# Nanobody substitutions at the surface of a bacterial VOC family protein

The nanobody covers a largely hydrophobic patch on a bacterial VOC family protein, where a loop bearing tyrosine, phenylalanine and isoleucine lies beside strands that expose tryptophans. All structures, and all judgements of whether binding rises, falls or holds, are computed rather than measured.

Target sequence: MLGGAQPVAFLAITDVERAKAFYGDVLGLRLISDDPFALVFDLAGVSLRLQKLREFLPHSFTSLGWQVDDATAVIVALRARGVEFERYGFIEQDADGLWTAPGGTRVAWFKDPDGNLLSLTQHAAG

Starting nanobody: ELQLVESGGGLVQAGGSLTVSCAASGFTSGIPIIGWSRQAPGKERELVAMIINGPIISYADTVEGRFTISRDNAKNTLYLQMNSLKPEDTAMYYCVAEARIRGGSSSYNEKYWGQGTQVTVSG

Computed backbone of the complex, before any changes:
């Protein structure tokens, strides 16, 4: 039943102007609306609702990710716009912060200004 | 105080099974990287199984298909179920975690290691 329904994605934010700058200017998402409860961005046809909270303690798991064809190119572009990619000491990441899973899938992680964990995934060539 | 305490090691016959566990305490934020490392006599430490930023699980080639990592968030406990054990699996098994210290102004995570639990596979 829900398999054909249009989904809506939700994250939490604590600073509207900071989130607008990050999701709009840095990530390049199109702002749809700014109502008293949320910023809404277009996420490739899905509504991304950034809920306005006074306080938020982010979880350690990935909250939102993008599949990309060329993760290195996207990383370079985002770093040029001030994004810092997460580096971890217990896993092997290349110079761009990409971790390669068994099977060849490549993943890099970064955070929004509130600490929501985001990711880029490049699947292994078919 | 941030602590990782392993238990469950012991002596087991080749082909047998054993579960080791790790109790994590003092971590007030999430733990983005948590898992198991081992060090066999005369060898370098080897990452065996890791939980990475939520659902991503990675195993060393040498243990894939035989070992299963799992986590009980309610008990703040990490497990490593080891099946089809081989003499080559004999090692000190360390619980490892990478997490941010609460209140720090640094943009880096810190590594934490337990004291280890010995697994010895005979035969």

Numbering runs sequentially along each chain and follows no antibody scheme. At the start, binder CDR2 lies over target W99 and W109, while CDR1, CDR3 and framework residues gather around target Y88 and F90. Each round modifies the reference, the best design so far, and is compared with it.

## Round 1: E98F

E98F is expected to weaken binding severely. Binder E98, in CDR3, rests against target Y88 and F90 and hydrogen bonds to the backbone of G89 and F90. With phenylalanine, no reliable model of the complex emerges. The ring cannot make those bonds and may be too bulky here. The starting design remains the reference.

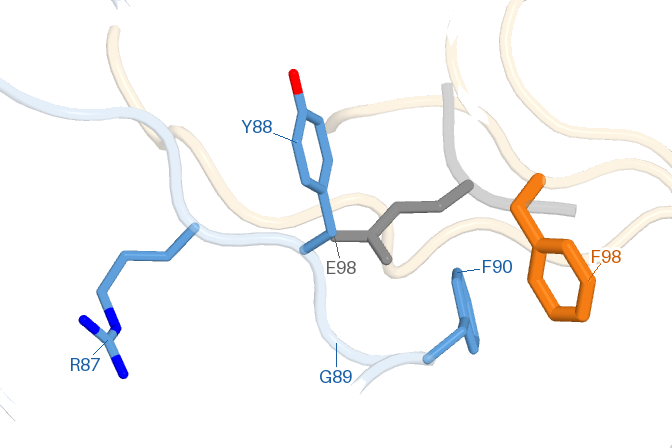
E98F beside target R87, Y88, G89 and F90, with the old side chain gray, the new one orange and target residues blue. Only one of the repeated predictions is pictured each time, with dashes for its possible hydrogen bonds; the discussion ignores those that don't recur across predictions.

## Round 2: P55E

With P55E, predicted affinity for the target improves. The CDR2 proline has no lasting target contact, whereas glutamate lies against target T62 and hydrogen bonds to it. Neighbouring binder I56 also gains contact with target V107. The longer, polar side chain probably helps by reaching a previously unused partner. P55E is carried forward.

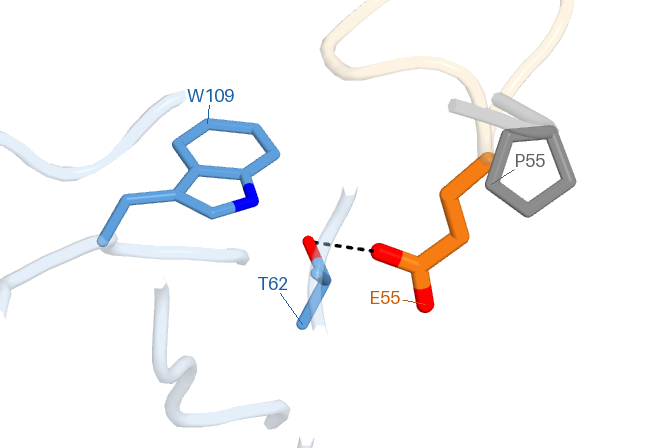
P55E with target T62 and W109.

## Round 3: I33L

I33L merits a look because it leaves predicted binding about the same. This CDR1 position keeps target Y88 but trades F90 for I91. Elsewhere, binder E55 gains a hydrogen bond to target W109, and binder P32 loses target Y88. Gains and losses plausibly cancel, and the reference keeps I33.

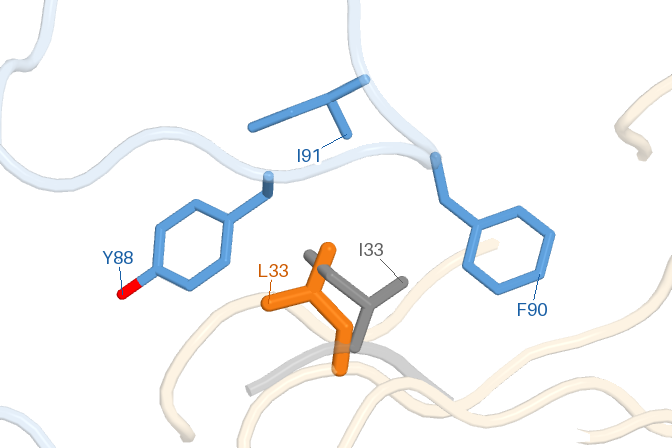
I33L with target Y88, F90 and I91.

## Round 4: R100E

R100E is expected to improve binding. In the reference, CDR3 residue R100 forms a salt bridge with target E86 but sits near the positive charge of target K111. Glutamate pairs with that lysine instead, so the likely benefit is a salt bridge without the repulsion. Binder I33 also gains target I91, and binder E55 adds hydrogen bonds to target W109 and S119. R100E joins the reference.

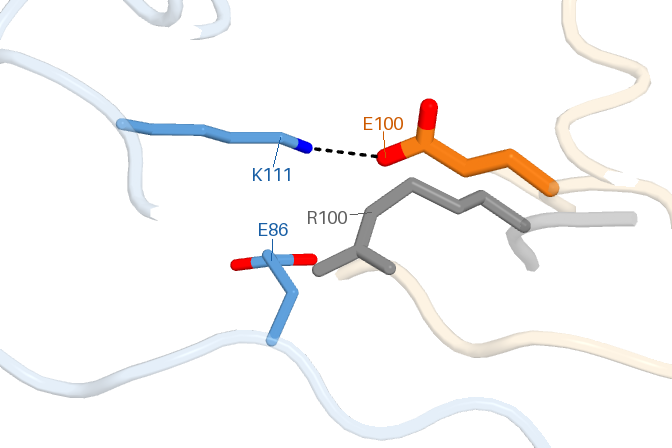
R100E with target E86 and K111.

## Round 5: G30H/K111L/Y112R

With G30H/K111L/Y112R, predicted affinity is maintained. In CDR1, G30 only grazes target S60, while histidine settles against P58 and S60. In CDR3, leucine covers target G89 and F90 as the binder's own K111 does, and position 112 stays at the fringe of F90. The added contact brings no evident net benefit, and none of these substitutions is kept.

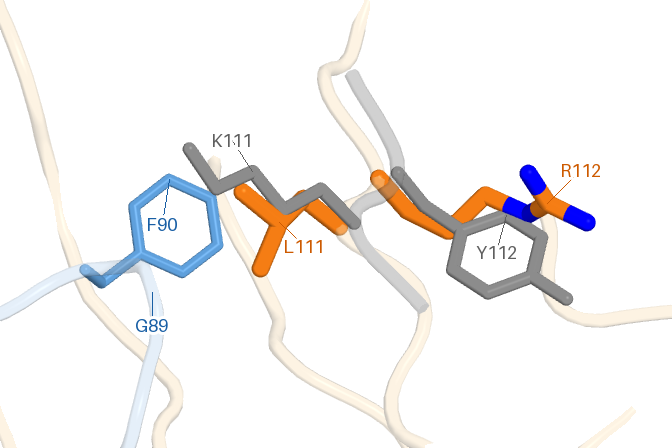
Binder K111L/Y112R with target G89 and F90.

## Round 6: K111Q

K111Q is of interest because predicted binding hardly moves. The binder's glutamine preserves the packing against target G89 and F90 and adds a hydrogen bond to the G89 backbone. That bond may only repay the cost of removing water from the polar groups. The reference is unchanged.

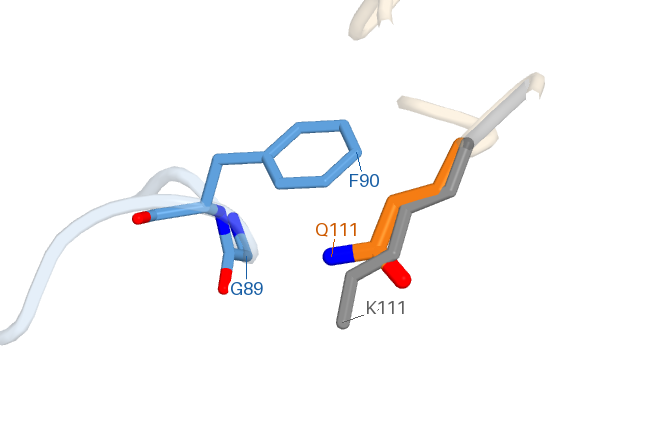
Binder K111Q with target G89 and F90.

## Round 7: G103R

G103R is expected to leave binding as it is. Neither glycine nor arginine at this CDR3 position holds a persistent contact with the target, which probably explains why the added size and charge matter little. The reference keeps G103.

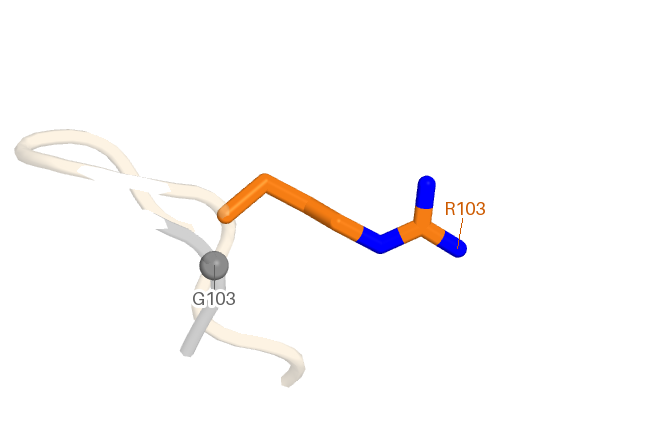
G103R, with no target residue near enough to be drawn.

## Round 8: G30N/E98S/K111Q

With G30N/E98S/K111Q, computed affinity rises. Binder N30 makes fuller contact with target S60. Binder S98 still touches target Y88 and F90, but hydrogen bonds to the backbone of Y88 in place of G89 and F90. Binder Q111 also bonds to the Y88 backbone, and binder N53 and N109 gain packing on that tyrosine.

In CDR2, a bond to the target T62 backbone passes from N53 to E55, while N53 loses target W109 and E55 loses target S119. A closer fit around Y88 may underlie the gain. K111Q alone is neutral in round 6, and no single substitution can be credited here. All three enter the reference.

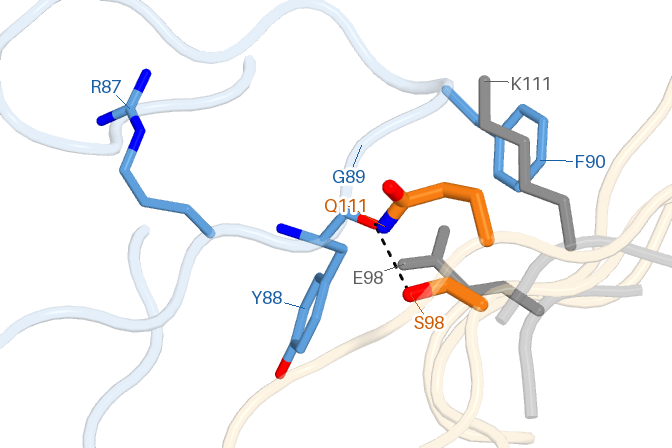
Binder E98S/K111Q with target R87, Y88, G89 and F90.

## Round 9: S106R

S106R is informative because it does not shift predicted binding. The CDR3 serine has no stable partner, and arginine reaches target E84. Despite their opposite charges, the model shows only packing, which appears to add little at this peripheral site. The reference keeps S106.

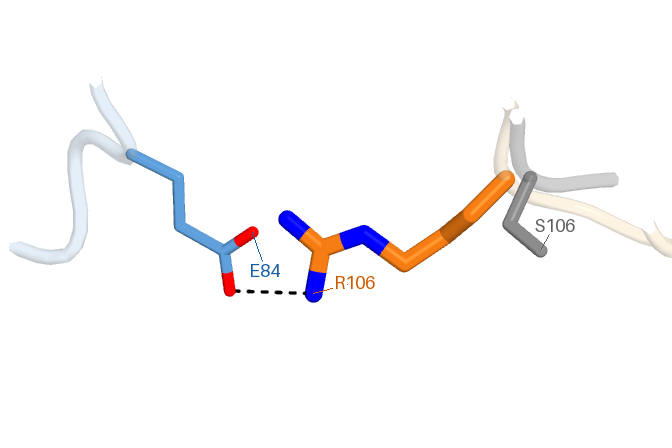
S106R with target E84.

## Round 10: N53V/E55Y/V96I

N53V/E55Y/V96I is expected to weaken binding. Binder V53 contacts target Y88, W109 and L117 but lacks the asparagine's hydrogen bond to Y88. Binder Y55 merely brushes target F61 and T62, giving up the glutamate's bonds to T62 and W109. Binder position 96 stays on target F90, while binder I56 and S58 lose target W109 and W99, respectively. The lost CDR2 hydrogen bonds are a likely cause, although the substitutions are not separated. The reference stands.

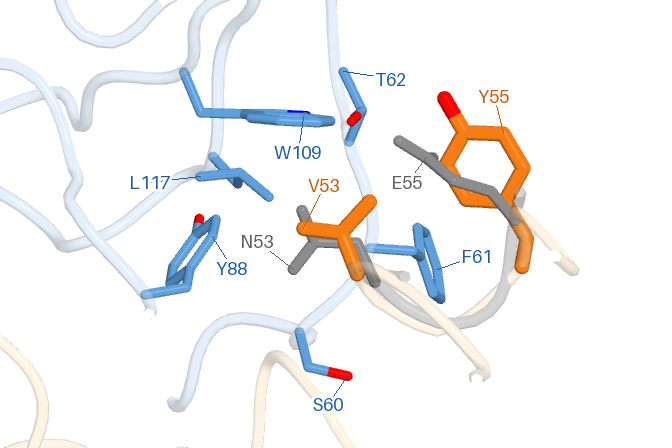
N53V/E55Y with target F61, T62, Y88, W109 and L117.

## Round 11: N53P

With N53P, predicted affinity falls sharply. Proline touches target W109 and L117 but neither bonds to Y88 nor rests against it. Binder E55 also loses its hydrogen bonds to target T62, suggesting that proline's constrained backbone disturbs CDR2. New contacts from binder N30 and M50 apparently fail to compensate, and N53 is retained.

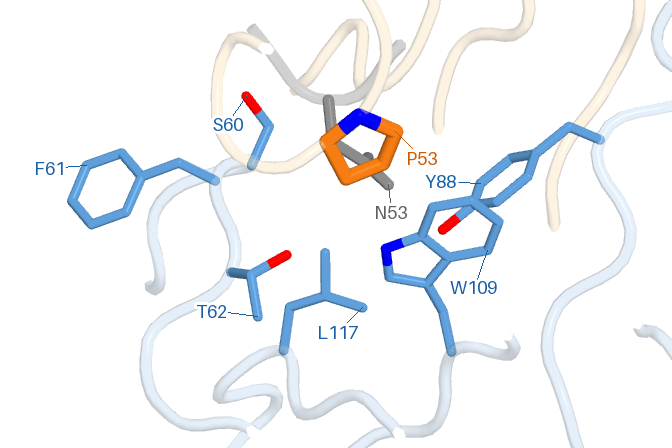
N53P with target T62, Y88, W109 and L117.

## Round 12: N53M

N53M deserves attention because it greatly impairs predicted binding. Methionine lies against target Y88, W109 and L117, yet the hydrogen bond to Y88 disappears, as does the bond from binder E55 to the target T62 backbone. Together with round 11, this suggests that hydrophobic contact cannot replace the compact, polar asparagine. The reference again keeps N53.

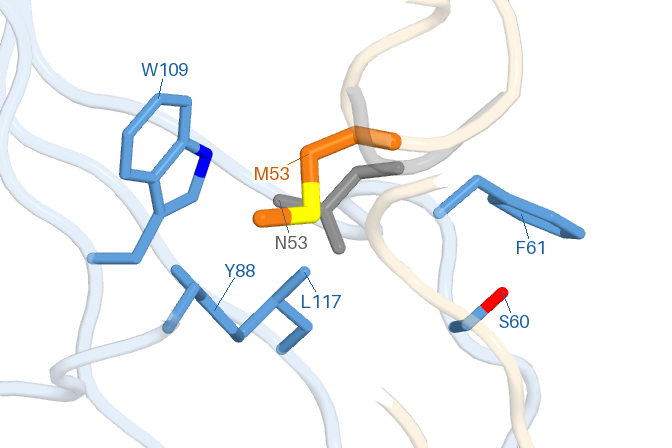
N53M with target S60, F61, Y88, W109 and L117.

## Round 13: N53S/E55D/N109L

N53S/E55D/N109L is expected to weaken binding greatly. Binder S53 bonds to target W109 but leaves Y88 and L117. Binder D55 keeps glutamate's charge yet has no consistent contact, probably because it is shorter. In CDR3, L109 still touches target Y88 but forfeits the asparagine's hydrogen bonds to target E86 and the R87 backbone. Any of these losses could contribute, and the set is not kept.

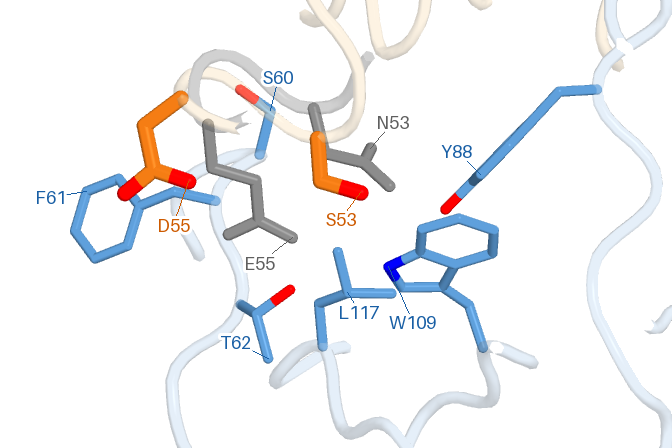
N53S/E55D with target T62, Y88, W109 and L117.

## Round 14: N30R/I52L/S98R

With N30R/I52L/S98R, modelled affinity is far lower. Binder R30 bonds to the backbone of target H59 and G115 but brings a positive charge near target K111. Binder L52 keeps target W109 and gains Y88 while losing I91 and W99, which binder I33 and S58, respectively, also release. Binder R98 preserves the serine's contacts. Repulsion and poorer hydrophobic packing are both plausible causes, and the reference is unchanged.

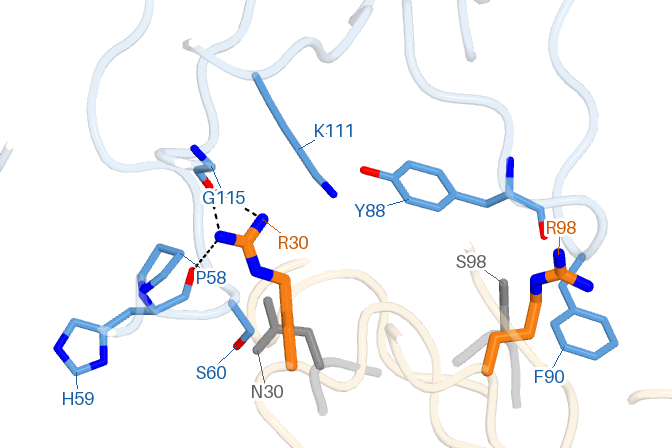
N30R/S98R with target P58, H59, S60, Y88, F90, K111 and G115.

## Round 15: S98Y

S98Y is worth noting because it impairs predicted binding. Tyrosine spreads over target Y88, G89 and F90 but loses the bond to the Y88 backbone, as does binder Q111. Binder N109 also loses its hold on target R87 and Y88. As with phenylalanine in round 1, an aromatic ring seems to obstruct hydrogen bonding to this loop. The reference keeps S98.

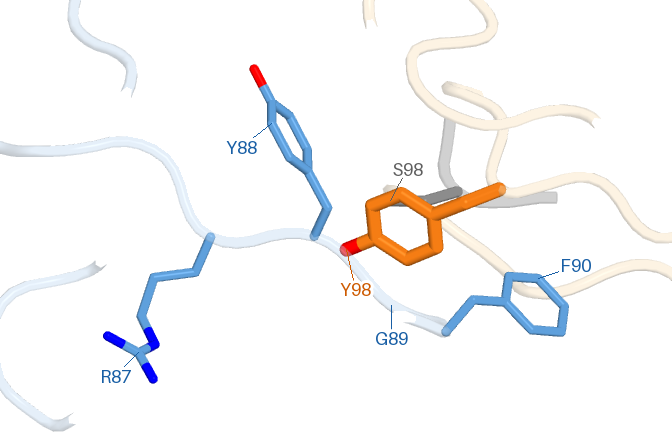
S98Y with target R87, Y88, G89 and F90.

## Round 16: I33W

I33W is expected to weaken binding severely. Binder I33 nestles among target Y88, F90 and I91, and the tryptophan variant cannot be placed on the target with confidence. There are no new contacts to interpret, but the tolerance of leucine in round 3 suggests that tryptophan is too large. I33 is retained.

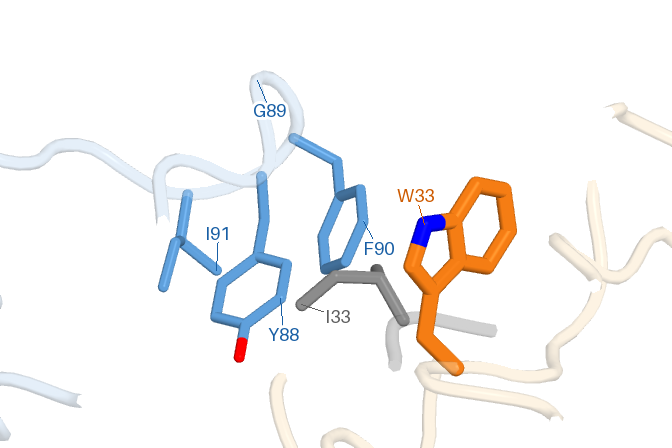
I33W with target Y88, G89, F90 and I91.

## The resulting design

The best design is the reference from round 8, G30N/P55E/E98S/R100E/K111Q. It is predicted to bind far better than the starting nanobody, and its interface is modelled with moderate confidence.

Final nanobody: ELQLVESGGGLVQAGGSLTVSCAASGFTSNIPIIGWSRQAPGKERELVAMIINGEIISYADTVEGRFTISRDNAKNTLYLQMNSLKPEDTAMYYCVASAEIRGGSSSYNEQYWGQGTQVTVSG

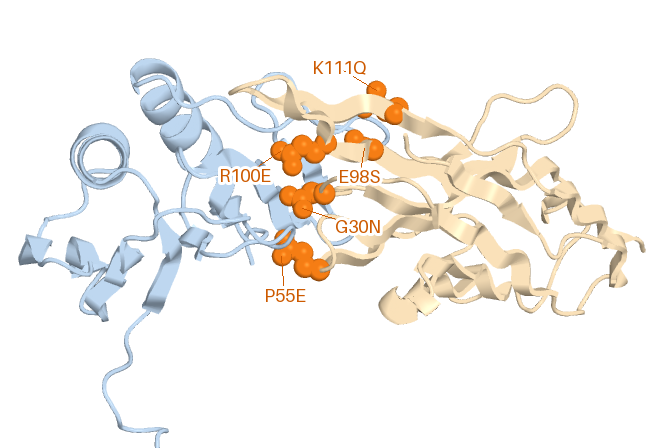
The whole final complex, with the target pale blue, the binder pale orange and side chains that differ from the start as orange spheres.

## What this target wants from a binder

The predictions favor a hydrophobic core with well-placed hydrogen bonds around it. Binder I33, L47, V96 and W113 surround target F90, while binder I52 and I56 cover target W99 and W109. Binder position 33 suits a medium aliphatic side chain.

Among the binder's polar positions, the models prefer asparagine at 53 to bond with target Y88, glutamate at 55 to reach target T62 and W109, and glutamate at 100 to pair with target K111. Binder S98, N109 and Q111 are favored as a group along the backbone of target R87 and Y88.

The predictions argue against aromatic bulk at binder positions 33 and 98, and against proline or methionine at 53. With less certainty, because the evidence comes from combined substitutions, they also disfavor shortening binder E55 or bringing further positive charge near target K111. Arginine at binder position 103 or 106 offers no expected gain.